Researcher: The target is protein RecA from a Paracoccaceae bacterium, possibly a single domain of it: MTGNRTRVKVVKNKVAPPFKMTEFDIMYGKGISYSGDLLDLALQGGVVEKMGSWFSYKGEKIAQGREKVKGLLESDDKLMKNVLSDVKDYLELS

The starting minibinder is: PNAAIPGLNAEFARLKYLFFLKRFKRETGVRSMELQEFKRKAREFAKEKGADEEVINFYLDRMTDKQLDATFAYLNQ

Predicted complex (target, then binder):
């Protein structure tokens, strides 16, 4: 085996998204609310569900109201990382 | 305290763009398009749908024919 880390993700069944992110950190750093962006993406991908005023993740209610969900994503690193990972999986696996 | 994940802004910008592309494909049904026409229609679609035009235009301004081909390969799978 010639290189172990270069082959870890080759088995994705579809064409990987083409763009690199390196240049965008400089431009995109103008005080954008990442928690709102993540929540919107999670809703679009079905990762988080909204039922009335309640938001749920993996079948469990996590907060009532958009601002409370955003606060939770900002304060709970484990939840934030799990939701982000699932959003990426949706984009790369569907 | 909750520390920011390195590269998070760029990561979210890419995710926003990918979701935008999927929405564009879903609502227009387009399977291929010439580059300048794609840019024009995509900018119009972003404005009409209230997408993050700063993010979308950043990607569109940098798009080449090769990147457009890769984009449709991704979307058409």
């Amino acid at each position: 085996m010639t290189g172990n880390r270069t082959r870890v993700k080759v088995v994705k069944n579809k064409v990987a998204p083409p763009f690199k992110m390196t240049e965008f950190d400089i431009m995109y750093g103008k005080g954008i609310s990442y928690s709102g962006d993540l929540l919107d993406l999670a809703l679009q991908g079905g990762v988080v569900e909204k039922m009335g005023s309640w938001f749920s993740y993996k079948g469990e209610k996590i907060a009532q109201g958009r601002e409370k969900v955003k606060g939770l994503l900002e304060s709970d690193d484990k939840l934030m990382k799990n939701v982000l990972s699932d959003v990426k999986d949706y984009l790369e696996l569907s | 305290p909750n520390a920011a994940i390195p590269g998070l802004n760029a990561e979210f910008a890419r995710l926003k763009y990918l979701f935008f592309l999927k929405r564009f494909k879903r609502e227009t049904g387009v399977r291929s398009m010439e580059l300048q026409e794609f840019k024009r229609k995509a900018r119009e679609f972003a404005k009409e749908k209230g997408a993050d035009e700063e993010v979308i235009n950043f990607y569109l301004d940098r798009m080449t024919d090769k990147q457009l081909d890769a984009t449709f390969a991704y979307l058409n799978q």

All structures here, and all verdicts on whether a mutation helps, harms or preserves binding, are computed rather than measured.

The first trial is L15F+Y17S+F58Y, in the binder's first and third helices. What do those residues touch, and how does it fare?

Modeller: The starting design has no dependable placement on the target, so their partners are unknown. The combination is computed to be unfavorable, and the placement stays uncertain.

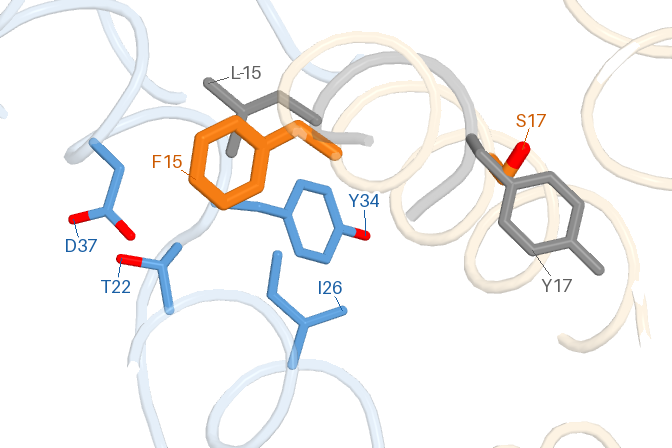
L15F and Y17S near target Ile26, Tyr34 and Asp37, with the old binder overlaid on the new pose, old side chains gray, new ones orange and target residues blue. Only one of the repeated predictions is pictured each time, with dashes for its possible hydrogen bonds; the text follows the consensus of the predictions, so the two can differ.

Researcher: What about F19W+Q77D, a larger ring in the first helix and an acid at the binder's tail?

Modeller: Neither original residue has a known partner. The pair is predicted to diminish binding, with no trustworthy structure to explain why.

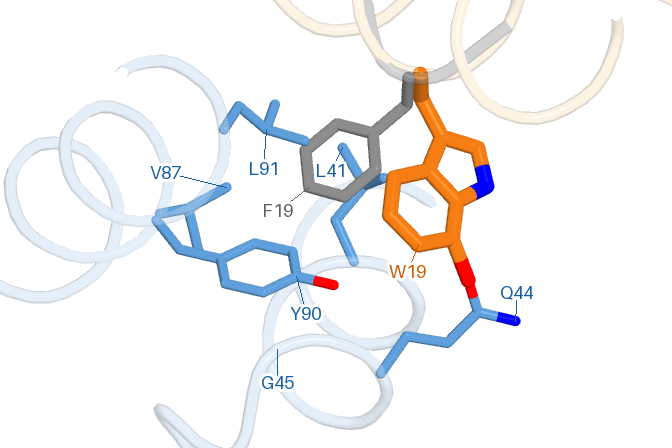
F19W beside target Leu41, Gln44, Val87, Tyr90 and Leu91.

Researcher: And Y74W alone, in the fourth helix?

Modeller: Tyr74's contacts are equally uncertain. Binding is predicted to stay about the same, and the larger ring does not settle the pose. The start remains the running best.

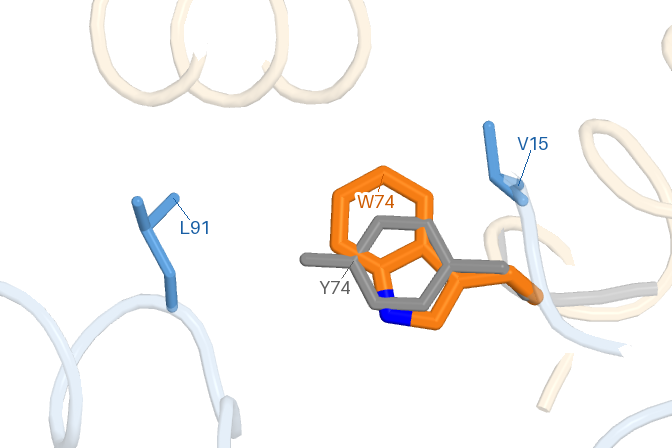
Y74W near target Val15 and Leu91, with the old binder overlaid.

Researcher: I5V+L18M swaps hydrophobic residues in the opening loop and first helix. What happens?

Modeller: Neither site can be placed against the target. These conservative mutations are computed to be roughly neutral, leave the docking unresolved and are not kept.

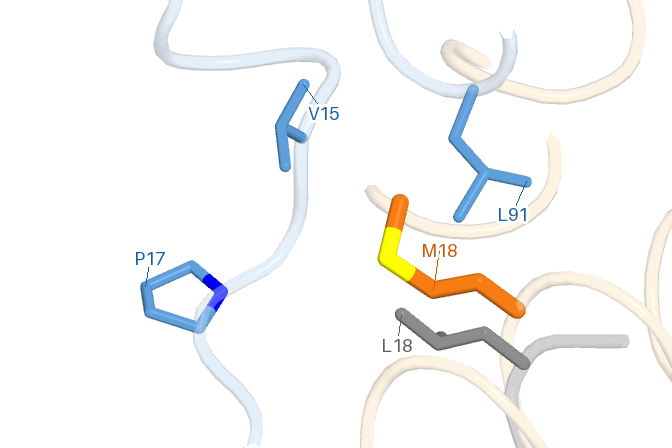
L18M with target Val15, Pro17 and Leu91.

Researcher: A13S+F19Y adds hydroxyls to the first helix, where the partners are still unknown.

Modeller: That is computed to be unfavorable. Burying a hydroxyl can be costly, but without a reliable pose that is only a guess.

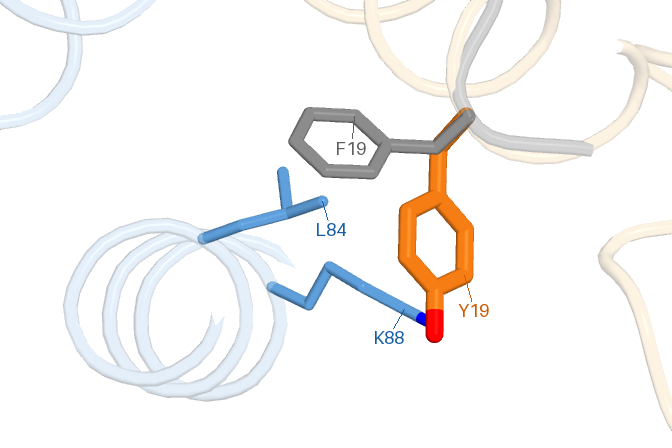
F19Y near target Leu84 and Lys88, with the old binder overlaid.

Researcher: How does R14H+D52E+F58H do, spanning the first helix, a loop and the third helix?

Modeller: None of those residues has established contacts. Together the mutations are predicted to diminish binding, and the complex remains too uncertain to blame any one.

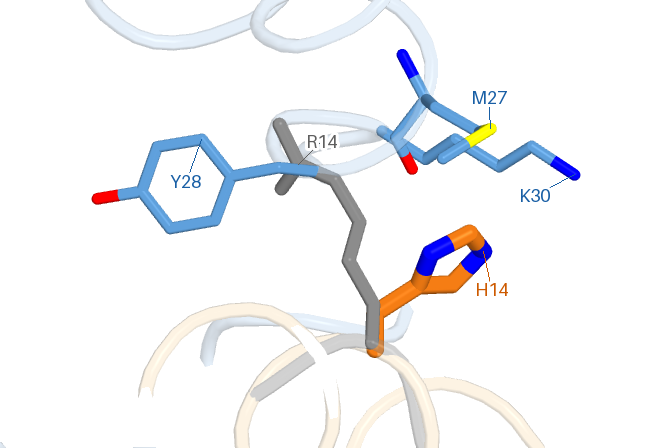
R14H near target Met27, Tyr28 and Lys30, with the old binder overlaid.

Researcher: K16W trades a positive charge in the first helix for a bulky ring. What does Lys16 contact?

Modeller: Nothing that can be assigned at this stage. The mutation is computed to be unfavorable. No firm pose emerges, but since it is made alone, lysine appears to suit this position better than tryptophan.

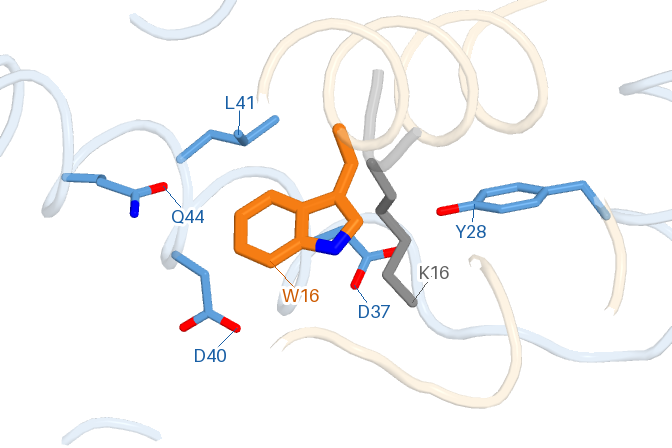
K16W among target Tyr28, Asp37, Asp40, Leu41 and Gln44.

Researcher: Next is A10F+F58I+Y74M, with a mutation each in the first, third and fourth helices.

Modeller: The old contacts are again unknown. Rearranging the hydrophobic bulk this way is predicted to diminish binding, and no credible interface appears to account for it.

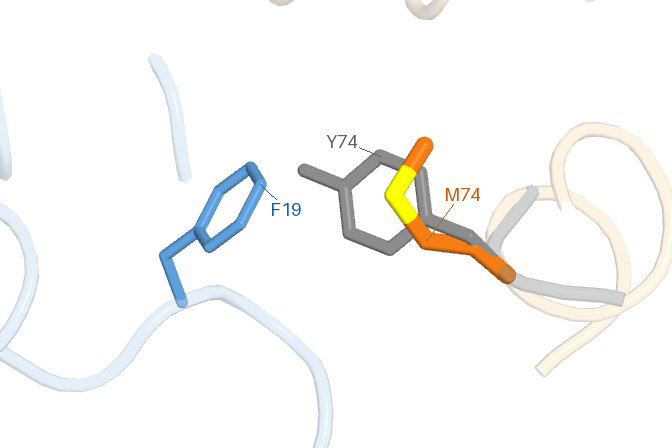
Y74M beside target Phe19, with the old binder overlaid.

Researcher: And A10G+L15R in the first helix, together with A73F in the fourth?

Modeller: These sites also lack known partners. The set is computed to be unfavorable. Glycine tends to weaken helices, which may contribute, though the docking stays unresolved. The starting design is still the running best.

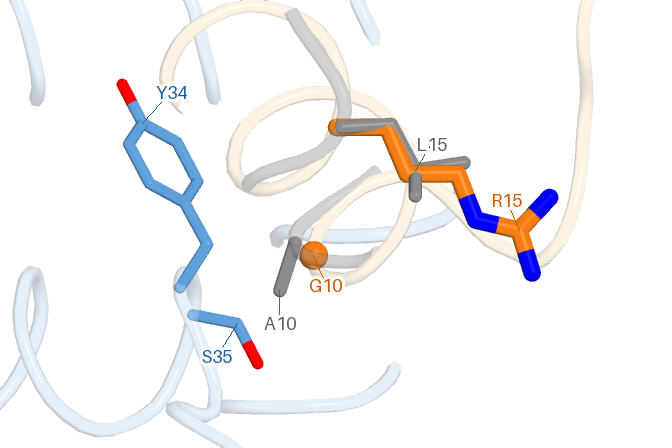
L15R and A10G near target Tyr34 and Ser35, with the old binder overlaid.

Researcher: N9V+R14Q+Y74W combines the earlier tryptophan with changes in the first helix. What comes of it?

Modeller: None of the old residues has a defined partner. This trial is predicted to boost binding and becomes the running best, now with a credible pose. Val9 rests against target Asp25, Trp74 grazes target Leu91, and Gln14 has no consistent contact. Since Y74W alone was roughly neutral, the gain probably needs at least one of the other mutations.

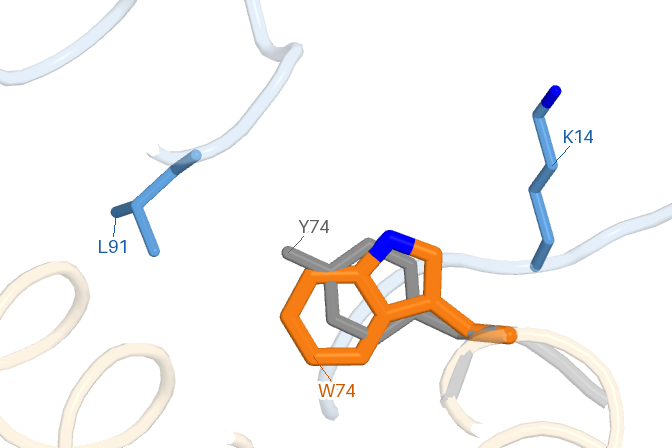
Y74W near target Lys14 and Leu91, with the old binder overlaid.

Researcher: From that design, what about V9I+K22Q?

Modeller: Binder Val9 lies against target Asp25, while Lys22, further along the first helix, just brushes target Leu91 and Glu92. The pair is computed to be unfavorable, and the pose becomes unreliable again. Either the extra bulk at position 9 or the lost charge at 22 could be responsible.

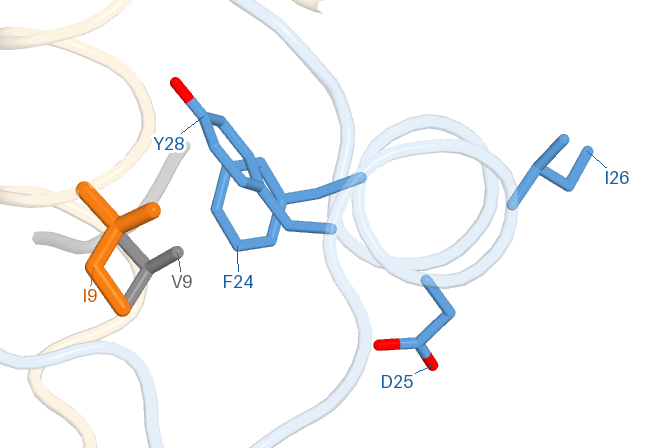
V9I with target Phe24, Asp25, Ile26 and Tyr28.

Researcher: F12M replaces a ring in the first helix with a flexible side chain. Where does Phe12 sit?

Modeller: Against a hydrophobic patch on the target's helices, formed by Tyr34, Leu38, Leu41 and Leu84. The mutation is predicted to boost binding greatly, giving a new running best. Met12 meets target Tyr34, Asp37 and Leu38, and the binder shifts.

The backbone of binder Ala10 gains a hydrogen bond to target Asp25, and binder Asn2 reaches target Glu74. Binder Leu15 moves from target Leu41 to Lys88, and binder Phe19 leaves target Gly45. Methionine probably adapts to the patch better than a rigid ring, letting the whole helix seat differently.

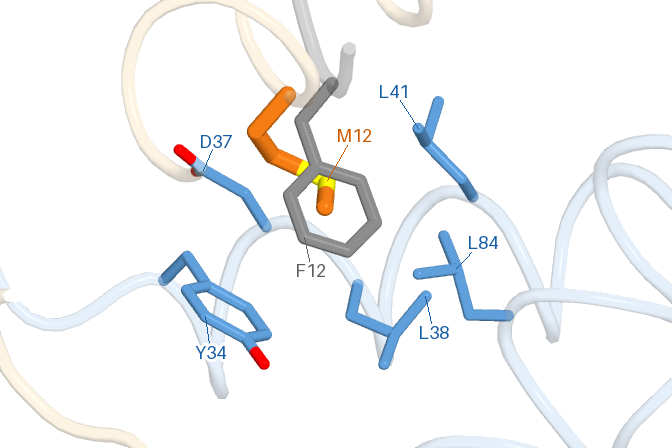
F12M among target Tyr34, Asp37, Leu38, Leu41 and Leu84.

Researcher: What does Q14S+K22I do to that arrangement?

Modeller: Binder Gln14 has no lasting partner, but Lys22 now lies against target Leu91 and Ser94 and hydrogen bonds to the Ser94 backbone. The trial is computed to be strongly unfavorable, and no dependable pose survives. Isoleucine's side chain cannot make that bond, which is a likely cause, although serine may also weaken the helix.

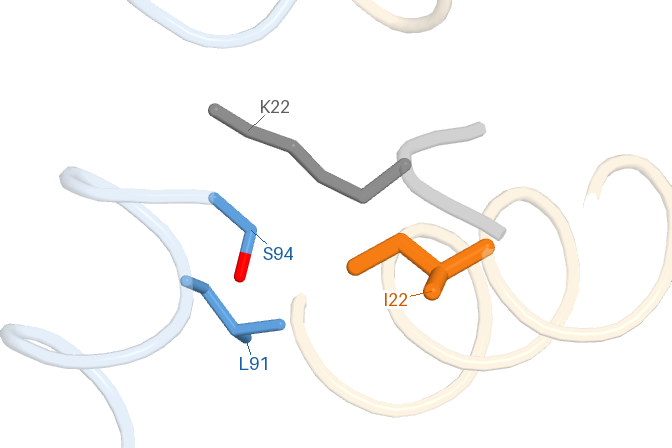
K22I beside target Leu91 and Ser94.

Researcher: And K22R+W74Y, which keeps the charge and restores the original tyrosine?

Modeller: Binder Lys22 holds target Leu91 and Ser94, and Trp74 also leans on Leu91. These mutations are predicted to diminish binding. Arg22 keeps Leu91 but loses Ser94, while Tyr74 contacts target Val15 and hydrogen bonds to the Leu91 backbone.

Elsewhere, binder Leu15 trades target Lys88 for Leu41 and Leu91, binder Phe19 returns to target Gly45, and Asn2 loses its contact. This partly undoes the seating that came with Met12, which may outweigh the new bond. The effects of the two mutations cannot be separated.

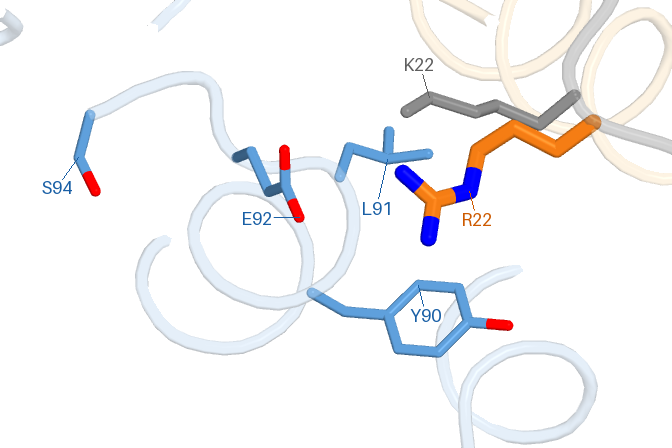
K22R with target Tyr90, Leu91, Glu92 and Ser94.

Researcher: V9N+E53Q restores the original asparagine and removes a charge from the third helix. How does it compare?

Modeller: Binder Val9 currently touches target Tyr28 and Ile32, and Glu53 has no regular partner. The pair is computed to be favorable and becomes the running best. Asn9 retains Tyr28, while Gln53 makes no consistent contact either. The binder shifts, bringing its Tyr59 onto target Phe19 and giving up the Asn2 contact and the Ala10 hydrogen bond.

The new aromatic packing may help, as may shedding a negative charge, but the contacts do not clearly explain the gain. Valine is evidently not essential at position 9.

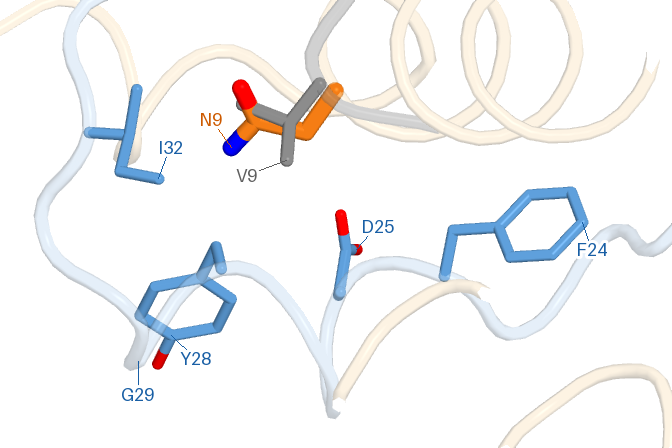
V9N near target Phe24, Asp25, Tyr28 and Ile32.

Researcher: What about A3V in the opening loop with F58Y+R62Y in the third helix?

Modeller: Binder Ala3 skims target Tyr28, Phe58 nestles against target Phe24 and Met27, and Arg62 has no stable partner. Predicted binding is essentially unchanged, so the running best stands. Tyr58 moves to target Phe19 and Glu23, hydrogen bonding to the latter, while Val3 and Tyr62 make no lasting contacts. Binder Leu18 and Ala70 pick up target Lys12 and Lys14, respectively. The new interactions seem to roughly repay the lost hydrophobic packing.

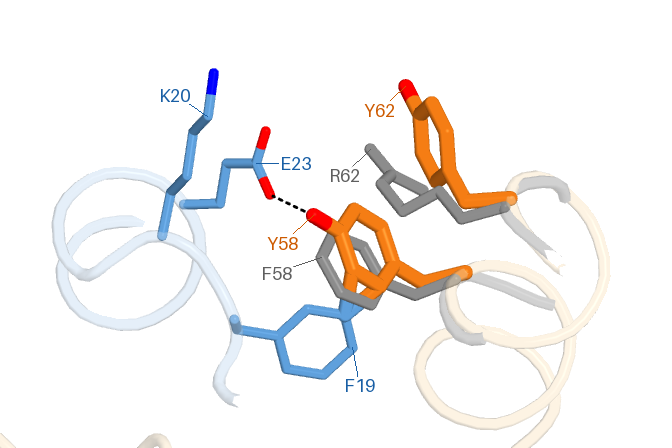
F58Y and R62Y near target Phe19, Lys20 and Glu23, with the old binder overlaid.

Researcher: And P6Q in the opening loop with L15M+K16R in the first helix?

Modeller: Binder Pro6 lightly touches target Asp25, and Leu15 lies along target Lys88. Lys16 rests on target Leu41 and Asp37, forming a salt bridge with the aspartate. The combination is predicted to diminish binding sharply.

Gln6 and Arg16 keep their predecessors' contacts, but Met15 moves to target Leu41, Leu84, Leu91 and Leu93. Binder Met12, Leu18 and Phe19 gain target Leu41, Leu93 and Gly45, respectively. Meanwhile, binder Lys22 loses target Ser94, hydrogen bond included, and Phe58 loses target Met27. The added hydrophobic contact may draw the helix out of its better seating, though no single mutation is isolated.

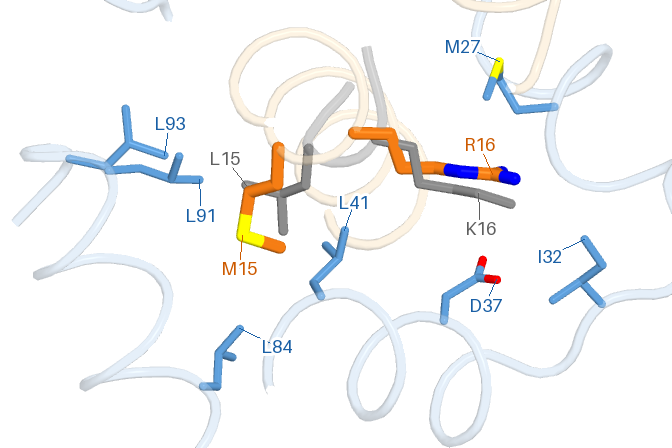
L15M and K16R with target Asp37, Leu41, Leu84, Leu91 and Leu93.

Researcher: Which design is best overall?

Modeller: The one carrying F12M+R14Q+E53Q+Y74W, with position 9 back at asparagine. Its modelled interface is confident, and it is predicted to bind far better than the start: PNAAIPGLNAEMAQLKYLFFLKRFKRETGVRSMELQEFKRKAREFAKEKGADQEVINFYLDRMTDKQLDATFAWLNQ

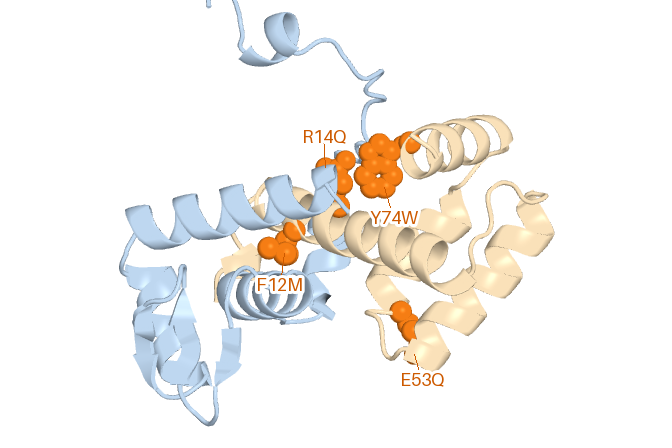
The final complex, with the target pale blue, the binder pale orange and side chains that differ from the start as orange spheres.

Researcher: What does this target want from a binder?

Modeller: The predictions favor a first helix with a hydrophobic face and charged residues around it. The clearest preference is flexible methionine over phenylalanine at position 12, against target Tyr34, Asp37 and Leu38. Binder Phe19 covers target Leu41, Gln44, Val87, Tyr90 and Leu91, Leu18 meets target Pro17 and Leu91, and the small Ala10 and Ala13 fit against target Phe24.

Binder Lys16 and Glu11 form salt bridges with target Asp37 and Lys88, respectively, and Lys22 bonds to the backbone of target Ser94. Aromatic side chains complete the interface: binder Phe58 and Tyr59 around target Phe24, and Trp74 against target Val15 and Leu91.

The predictions argue against tryptophan at 16. Every trial replacing binder Leu15, Phe19 or Lys22 is also computed to be unfavorable, though each includes other mutations. Above all, they favor preserving how the first helix sits, since extra hydrophobic contacts or a new hydrogen bond do not raise predicted binding in designs where Lys22 slips off target Ser94.